Student: The target is a PPPDE domain-containing protein from Chlamydomonadales, possibly just one domain of it.

Target sequence: MADGEKVILYVYDLTNGLARSLSPMLLGQQIDAIYHTGVVVGGIEYFFGGGVQRCIAGQTPFGPPLRTVELGVTHLPKDVREELLADLSSRFTPQDYNLTSKNCNHFSSAWTELLTGNPIPVSGQGGEDDGTEHKLLQ

Starting antibody Fv: VH: QVQLVQSGAEVKKPGASVKVSCKASGYTFTDYNINWVRQAPGQGLEWMGDIITLLGVPQYDKKFQGRVTMTRDTSISTAYMELSRLRSDDTAVYYCARSDPYGTSGGAFDVWGQGTTVTVSS VL: DIQMTQSPSFLSASVGDRVTITCRASQGIMNFLAWYQQKPEKAPKRLIYAASYLQSGVPSRFSGSGSGTEFTLTISSLQPEDFATYYCQQGYSRSRTFGQGTKLEIK

Modelled complex:
């Protein structure tokens, strides 16, 4: 059996392309997206939206992903991952949401850290992390 | 206190336009989207569209595409819905309602305006 | 668009009754489902969001359940102030849609 499973970040545009296509005309400046993230392991995507959700990777209500980022490998067995996820999920309910301290990206970072030992890279995504996510969450 | 306050009732003739305002207070206006929902007399709720208030980017339901314009003015925390070429079956109460742009509450509307009655008659 | 079908459209019940209203989506919507109460001449009021989470200030006799395509709103012991029209609403797609409503009347 292969040793470990890939952990992949899916990055979404909450405007479904409208920010990129319309912002020059409507705002007089280019805004490319409003970002959301999900974590994929074992073909299943996990994200925080209405509580912790899971679905077949890429089949989220946010449309197709804008891009994907490889985050590393997890060596945790599936049953251990499920136990850790259940515990984490109790701390990420819809009532726990906070724009700056407990949002979708905080869940993705916490889950990635449990799976791989490292959080998601917030600022190191090839210059694409321009702070738009944090600005809109504030 | 989070609040959405709408403009007053309107009476219009067929073929005219109406513009309803929705003034937000008690929160940062650009943090939430504004949705427009109408209700004809004795009928259910009908979503018309929304606007991403930060960006000024609207989306309209197909039924209203070409007749509706949704805008906002961030300097006065106000959203607008304009419906043109009015018909008698546009007679309804028009609501604004806010939603979280990230869908963290499952895409629900947590705060509603009081409603604006628009009557279209000859 | 995602079609939302409520059942029943009309319900007659007595104070103290347990009432169940159902809502079915034309496709899977995960838990992206809200319930609203509307009284005559008033804006809708959110009762339940994310299928099962009770809005602050809503009495605990209201509860929601379901995921995917089938959802229920339950009122465990009906009170006089609960006679109203109830709507479900999907938040899965950006193009939101509502059920047709369930009018709950005094028997």
């Amino acid at each position: 059996m292969a040793d470990g499973e890939k952990v992949i970040l899916y990055v979404y545009d909450l405007t479904n392309g409208l920010a990129r296509s319309l912002s020059p005309m409507l705002l007089g400046q280019q805004i490319d997206a409003i970002y959301h993230t999900g974590v994929v392991v074992g073909g299943i995507e996990y994200f925080f939206g209405g509580g912790v959700q899971r679905c077949i990777a890429g089949q989220t209500p946010f449309g197709p992903p804008l891009r994907t980022v490889e985050l590393g490998v997890t060596h945790l067995p599936k049953d251990v991952r499920e136990e850790l996820l259940a515990d984490l999920s109790s701390r990420f309910t819809p009532q726990d949401y906070n724009l700056t301290s407990k949002n979708c990206n905080h869940f993705s970072s916490a889950w990635t850290e449990l799976l791989t030992g490292n959080p998601i890279p917030v600022s190191g995504q090839g210059g694409e992390d321009d702070g738009t996510e944090h600005k809109l969450l504030q | 206190q989070v609040q959405l306050v709408q403009s007053g009732a309107e009476v219009k003739k067929p073929g005219a336009s109406v513009k309803v305002s929705c003034k937000a207070s008690g929160y940062t206006f650009t943090d939430y989207n504004i949705n427009w929902v109408r209700q004809a007399p004795g009928q259910g709720l009908e979503w018309m569209g929304d606007i991403i208030t930060l960006l000024g980017v609207p989306q309209y339901d197909k039924k209203f595409q070409g007749r509706v314009t949704m805008t906002r003015d961030t300097s006065i925390s106000t959203a607008y819905m304009e419906l043109s070429r009015l018909r008698s079956d546009d007679t309804a109460v028009y609501y604004c309602a806010r939603s979280d742009p990230y869908g963290t509450s499952g895409g629900a509307f947590d705060v509603w305006g009081q409603g604006t009655t628009v009557t279209v008659s000859s | 668009d995602i079609q939302m079908t409520q059942s029943p459209s009309f319900l007659s019940a007595s104070v103290g009754d347990r009432v169940t209203i159902t809502c079915r989506a034309s496709q899977g919507i995960m838990n992206f489902l809200a319930w609203y109460q509307q009284k005559p001449e008033k804006a809708p009021k959110r009762l339940i969001y994310a299928a099962s989470y009770l809005q602050s200030g809503v009495p605990s006799r209201f509860s929601g359940s379901g995921s995917g395509t089938e959802f229920t709103l339950t009122i465990s012991s009906l009170q006089p102030e609960d006679f109203a029209t109830y709507y479900c609403q999907q938040g899965y797609s950006r193009s939101r849609t509502f059920g047709q409503g369930t009018k709950l009347e005094i028997k």

Where is the site?

Tutor: Numbering each chain sequentially, the heavy chain covers a largely hydrophobic patch including target L14, L18, I34, Y97 and L99, while the light chain lies over target F47, G50, Q53 and P94. The structures, and every verdict on binding, are computed rather than measured. Each step is compared with the parent sequence, the best design so far.

Student: Heavy Y102, in CDR-H3, rests against target L14 and I34. What does Y102F do?

Tutor: Predicted binding is about level, so the parent sequence stays. Phenylalanine keeps those contacts and adds target Y97, L99 and C104, suggesting that the hydroxyl is dispensable.

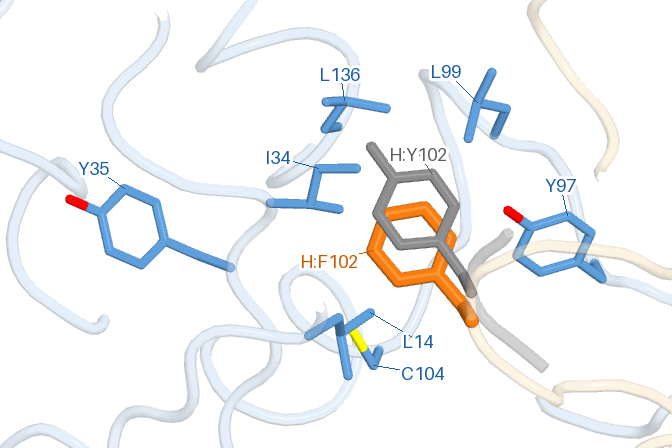
Heavy Y102F, with the old side chain gray, the new one orange, and target residues including L14, I34 and Y97 blue. Each close-up shows one of several predicted models, with close polar atoms joined by dashes; the description keeps to bonds found in a majority of the models.

Student: Light Y53, in CDR-L2, lies across target T93, P94 and Q95. How does Y53L fare?

Tutor: It underperforms in silico. Leucine retains only target P94, and light A50 loses target G50 and P94, although light Y92 gains a hydrogen bond to the target Q59 backbone. A broad ring probably covers this surface better.

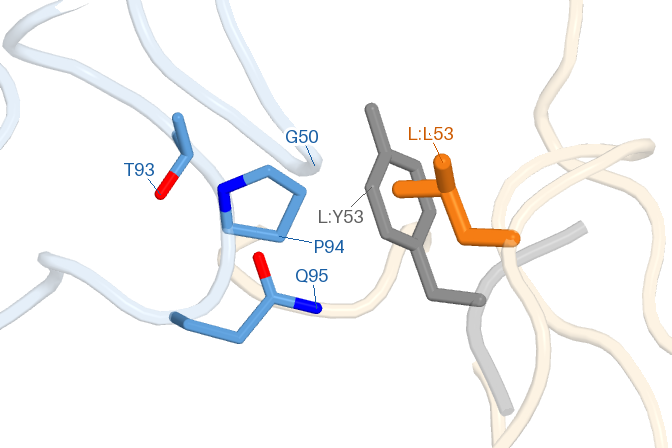
Light Y53L beside target T93, P94 and Q95.

Student: Heavy P101, in CDR-H3, only grazes target L14. What about P101L?

Tutor: That is a predicted gain, and it joins the parent sequence. Leucine brushes target L14, I34 and L99, and light M30 picks up target C55. Such light contacts explain little, though replacing proline may let the loop settle differently.

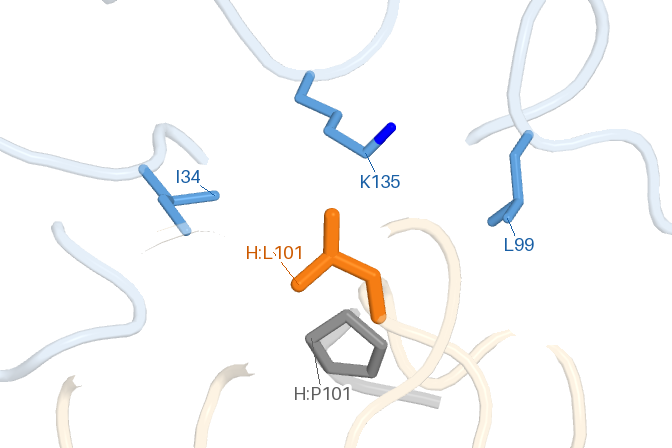
Heavy P101L near target I34 and L99.

Student: Heavy V57, in CDR-H2, touches target L18. And V57I?

Tutor: It outperforms the parent sequence in silico and is carried forward. Isoleucine reaches target T15 and A19 as well as L18, so the extra carbon plausibly fills space beside the helix.

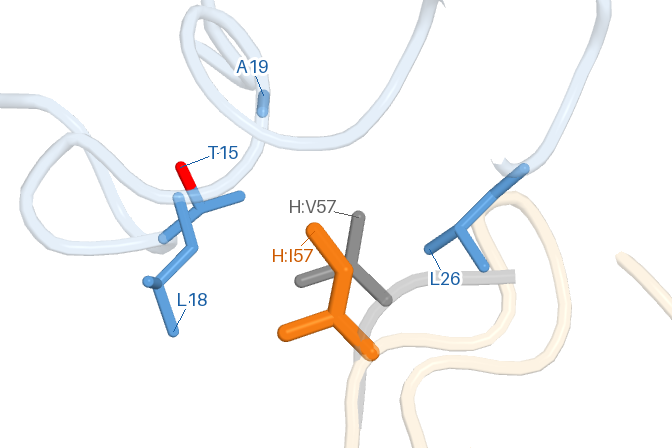
Heavy V57I with target T15, L18 and A19.

Student: Light F32, in CDR-L1, sits against target G49 and Q53. What follows from F32S?

Tutor: A large predicted loss. Serine makes no lasting contact, and light Y49 loses target Q95. The ring likely supplies a flat packing surface over the target glycine that a small polar group cannot replace.

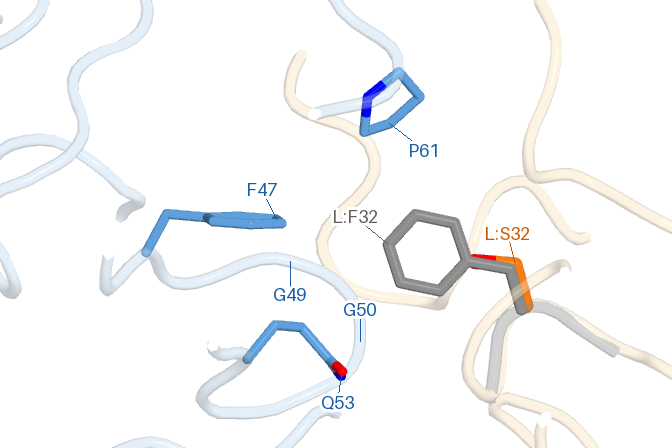
Light F32S with target F47, G49 and Q53.

Student: In the current parent sequence, heavy Y102 contacts target L14, I34, Y97, L99, N103 and C104. How does Y102L compare?

Tutor: It is inferior by the score. Leucine holds target L14 and Y97 and finds L136, but gives up the rest. Despite new contacts elsewhere, heavy I57 loses target T15 and A19, and heavy D100 loses target Y97. Hydrophobicity alone seems insufficient for this pocket.

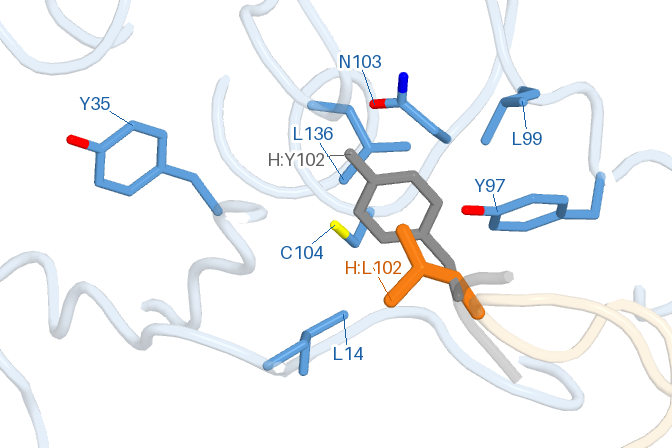
Heavy Y102L among target L14, Y97 and L136.

Student: Heavy T104, in CDR-H3, touches target F48 and Y97 and shares a backbone hydrogen bond with target G50. What does T104Y do?

Tutor: It is expected to hurt. Tyrosine keeps those interactions, adds target G49 and C104, and hydrogen-bonds to target H36. However, heavy I57 and D100 lose the same contacts as in the previous step, so accommodating the ring may shift the heavy chain.

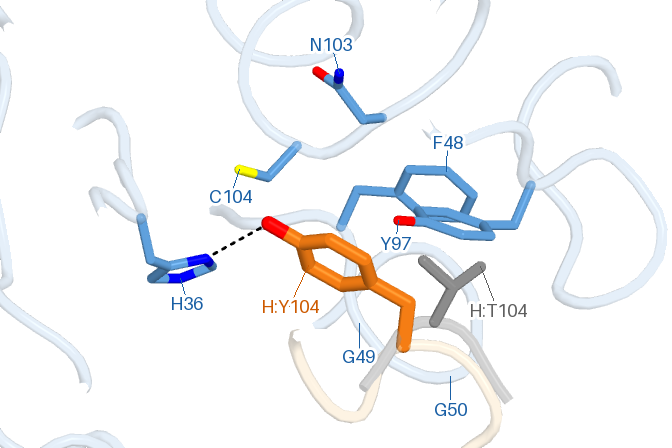
Heavy T104Y with target H36, F48, G50 and Y97.

Student: Light L54, in CDR-L2, just skims target Q95. What about L54T?

Tutor: The prediction hardly moves, and the substitution is not kept. Threonine has no consistent target contact, which fits a position at the interface's edge.

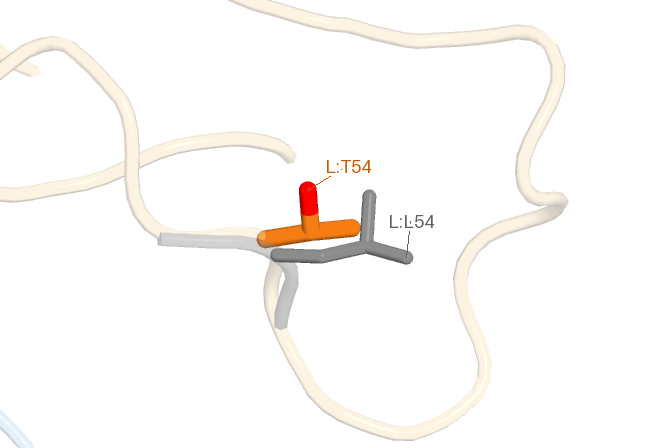
Light L54T, with no target residue close enough to draw.

Student: Suppose heavy Y102, in its pocket between target L14 and Y97, undergoes Y102P?

Tutor: That design is less likely to bind, by the model. Proline merely brushes target F62, and heavy I57 and D100 again shed contacts. Losing the aromatic ring probably matters, and proline may also distort the loop.

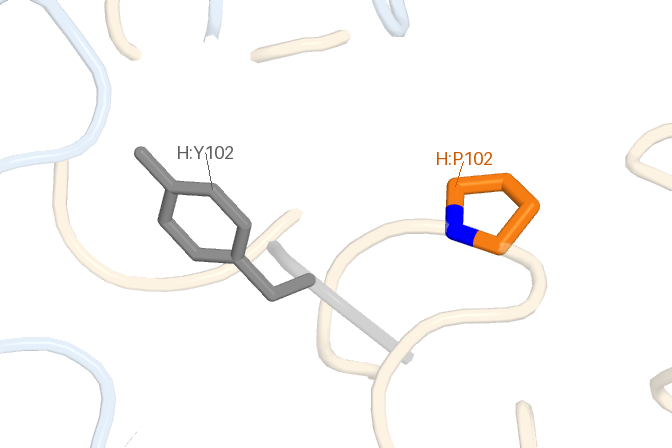
Heavy Y102P, with the old binder overlaid on the new pose and no target residue close enough to draw.

Student: And heavy Y102S, starting from those same pocket contacts?

Tutor: It underperforms badly in silico. Serine keeps only target L14. Heavy L55 loses target I34, and heavy I57 trades target T15 and A19 for L22. A small polar side chain presumably leaves the pocket unfilled.

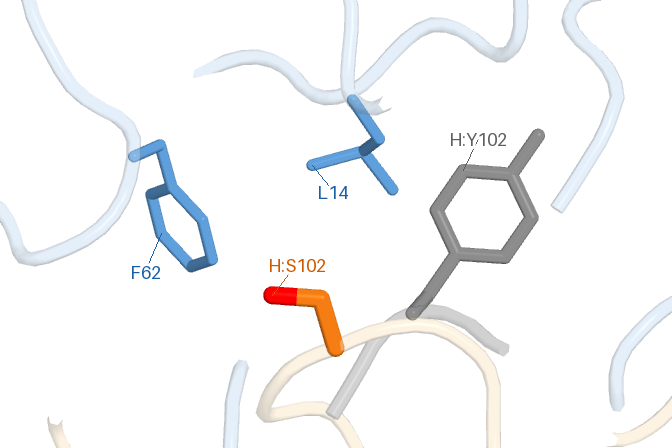
Heavy Y102S near target L14 and F62, with the old binder overlaid on the new pose.

Student: Light Y49, a framework residue, leans on target P94 and Q95. How does Y49Q turn out?

Tutor: As a predicted loss. Glutamine retains only target P94, with mixed contact changes elsewhere. Aromatic rings often pack well against proline, which may explain the preference for tyrosine here and at light 53.

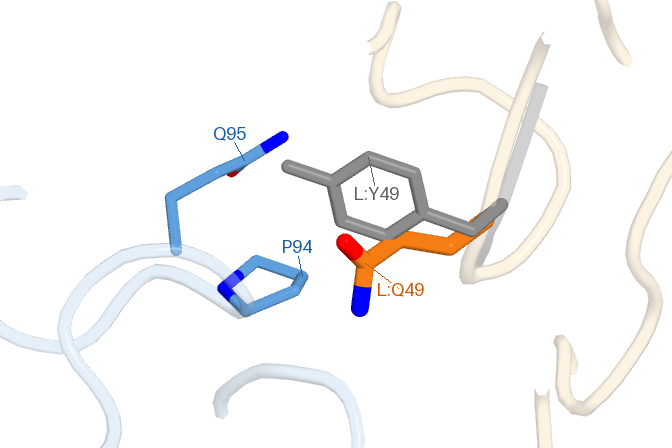
Light Y49Q beside target P94 and Q95.

Student: Heavy G103, in CDR-H3, has faint contact with target G49 and G50. What does G103S change?

Tutor: By the score it is a near tie, so glycine stays. Serine forms a hydrogen bond with target G50, but this joins the two backbones and need not depend on a side chain.

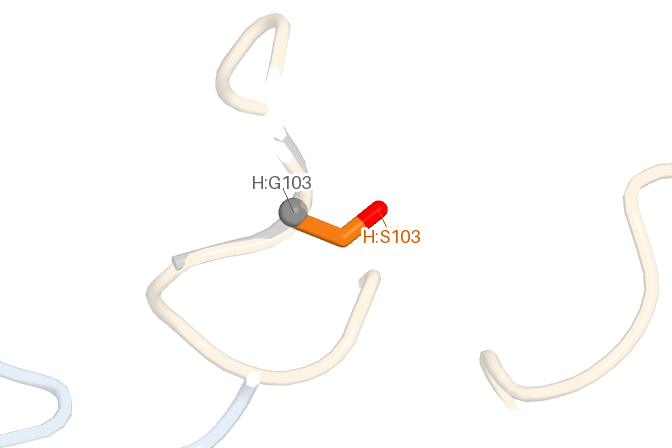
Heavy G103S, with no target residue near enough to show.

Student: Heavy Y102 still spans its pocket, from target L14 to C104. What does Y102F do with heavy P101L+V57I present?

Tutor: Again there is no clear predicted change, and tyrosine stays. Phenylalanine preserves every pocket contact and adds target L137, while the heavy D31 backbone gains a hydrogen bond to target Y97. The ring appears to be what counts.

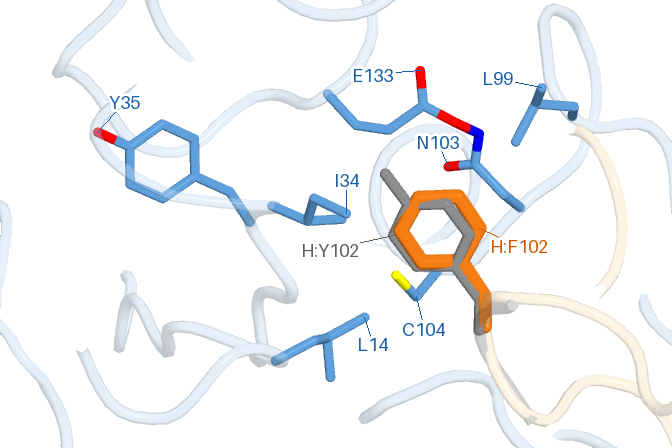
Heavy Y102F among target L14, I34, L99 and C104.

Student: Back to heavy T104, against target F48 and Y97 and hydrogen-bonded to G50. What about T104G?

Tutor: It is expected to help, and it is kept. The side-chain contacts vanish, but the backbone bond survives. Heavy L101 settles onto target L99 and light F32 onto target F47, though light Y49 loses target Q95. Since tyrosine is disfavored here, less bulk may let neighboring residues seat better.

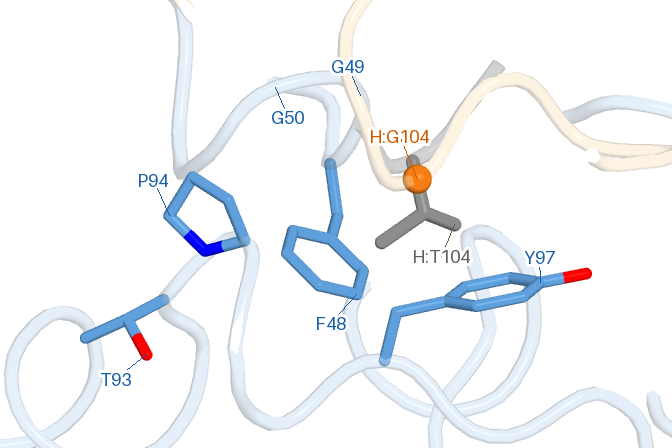
Heavy T104G with target F48, G50 and Y97.

Student: Which design comes out best overall?

Tutor: Heavy P101L+V57I+T104G, which is far superior to the start by the score and has a confidently predicted interface.

Final sequence: VH: QVQLVQSGAEVKKPGASVKVSCKASGYTFTDYNINWVRQAPGQGLEWMGDIITLLGIPQYDKKFQGRVTMTRDTSISTAYMELSRLRSDDTAVYYCARSDLYGGSGGAFDVWGQGTTVTVSS VL: DIQMTQSPSFLSASVGDRVTITCRASQGIMNFLAWYQQKPEKAPKRLIYAASYLQSGVPSRFSGSGSGTEFTLTISSLQPEDFATYYCQQGYSRSRTFGQGTKLEIK

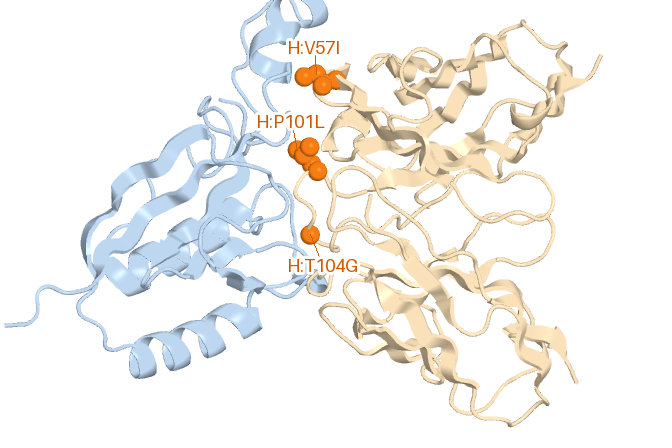
The final complex, with the target pale blue, the binder pale orange, and heavy P101L+V57I+T104G marked by orange spheres.

Student: So what does this target want from a binder?

Tutor: The predictions favor aromatic anchors: tyrosine or phenylalanine at heavy 102, phenylalanine at light 32, and tyrosines at light 49 and 53 around target P94. They also favor isoleucine at heavy 57 and leucine at heavy 101 on the hydrophobic patch, and glycine at heavy 104, whose backbone bonds to target G50. They argue against replacing those rings with smaller or nonaromatic residues, especially serine, and against a bulky ring at heavy 104, even one that adds contacts.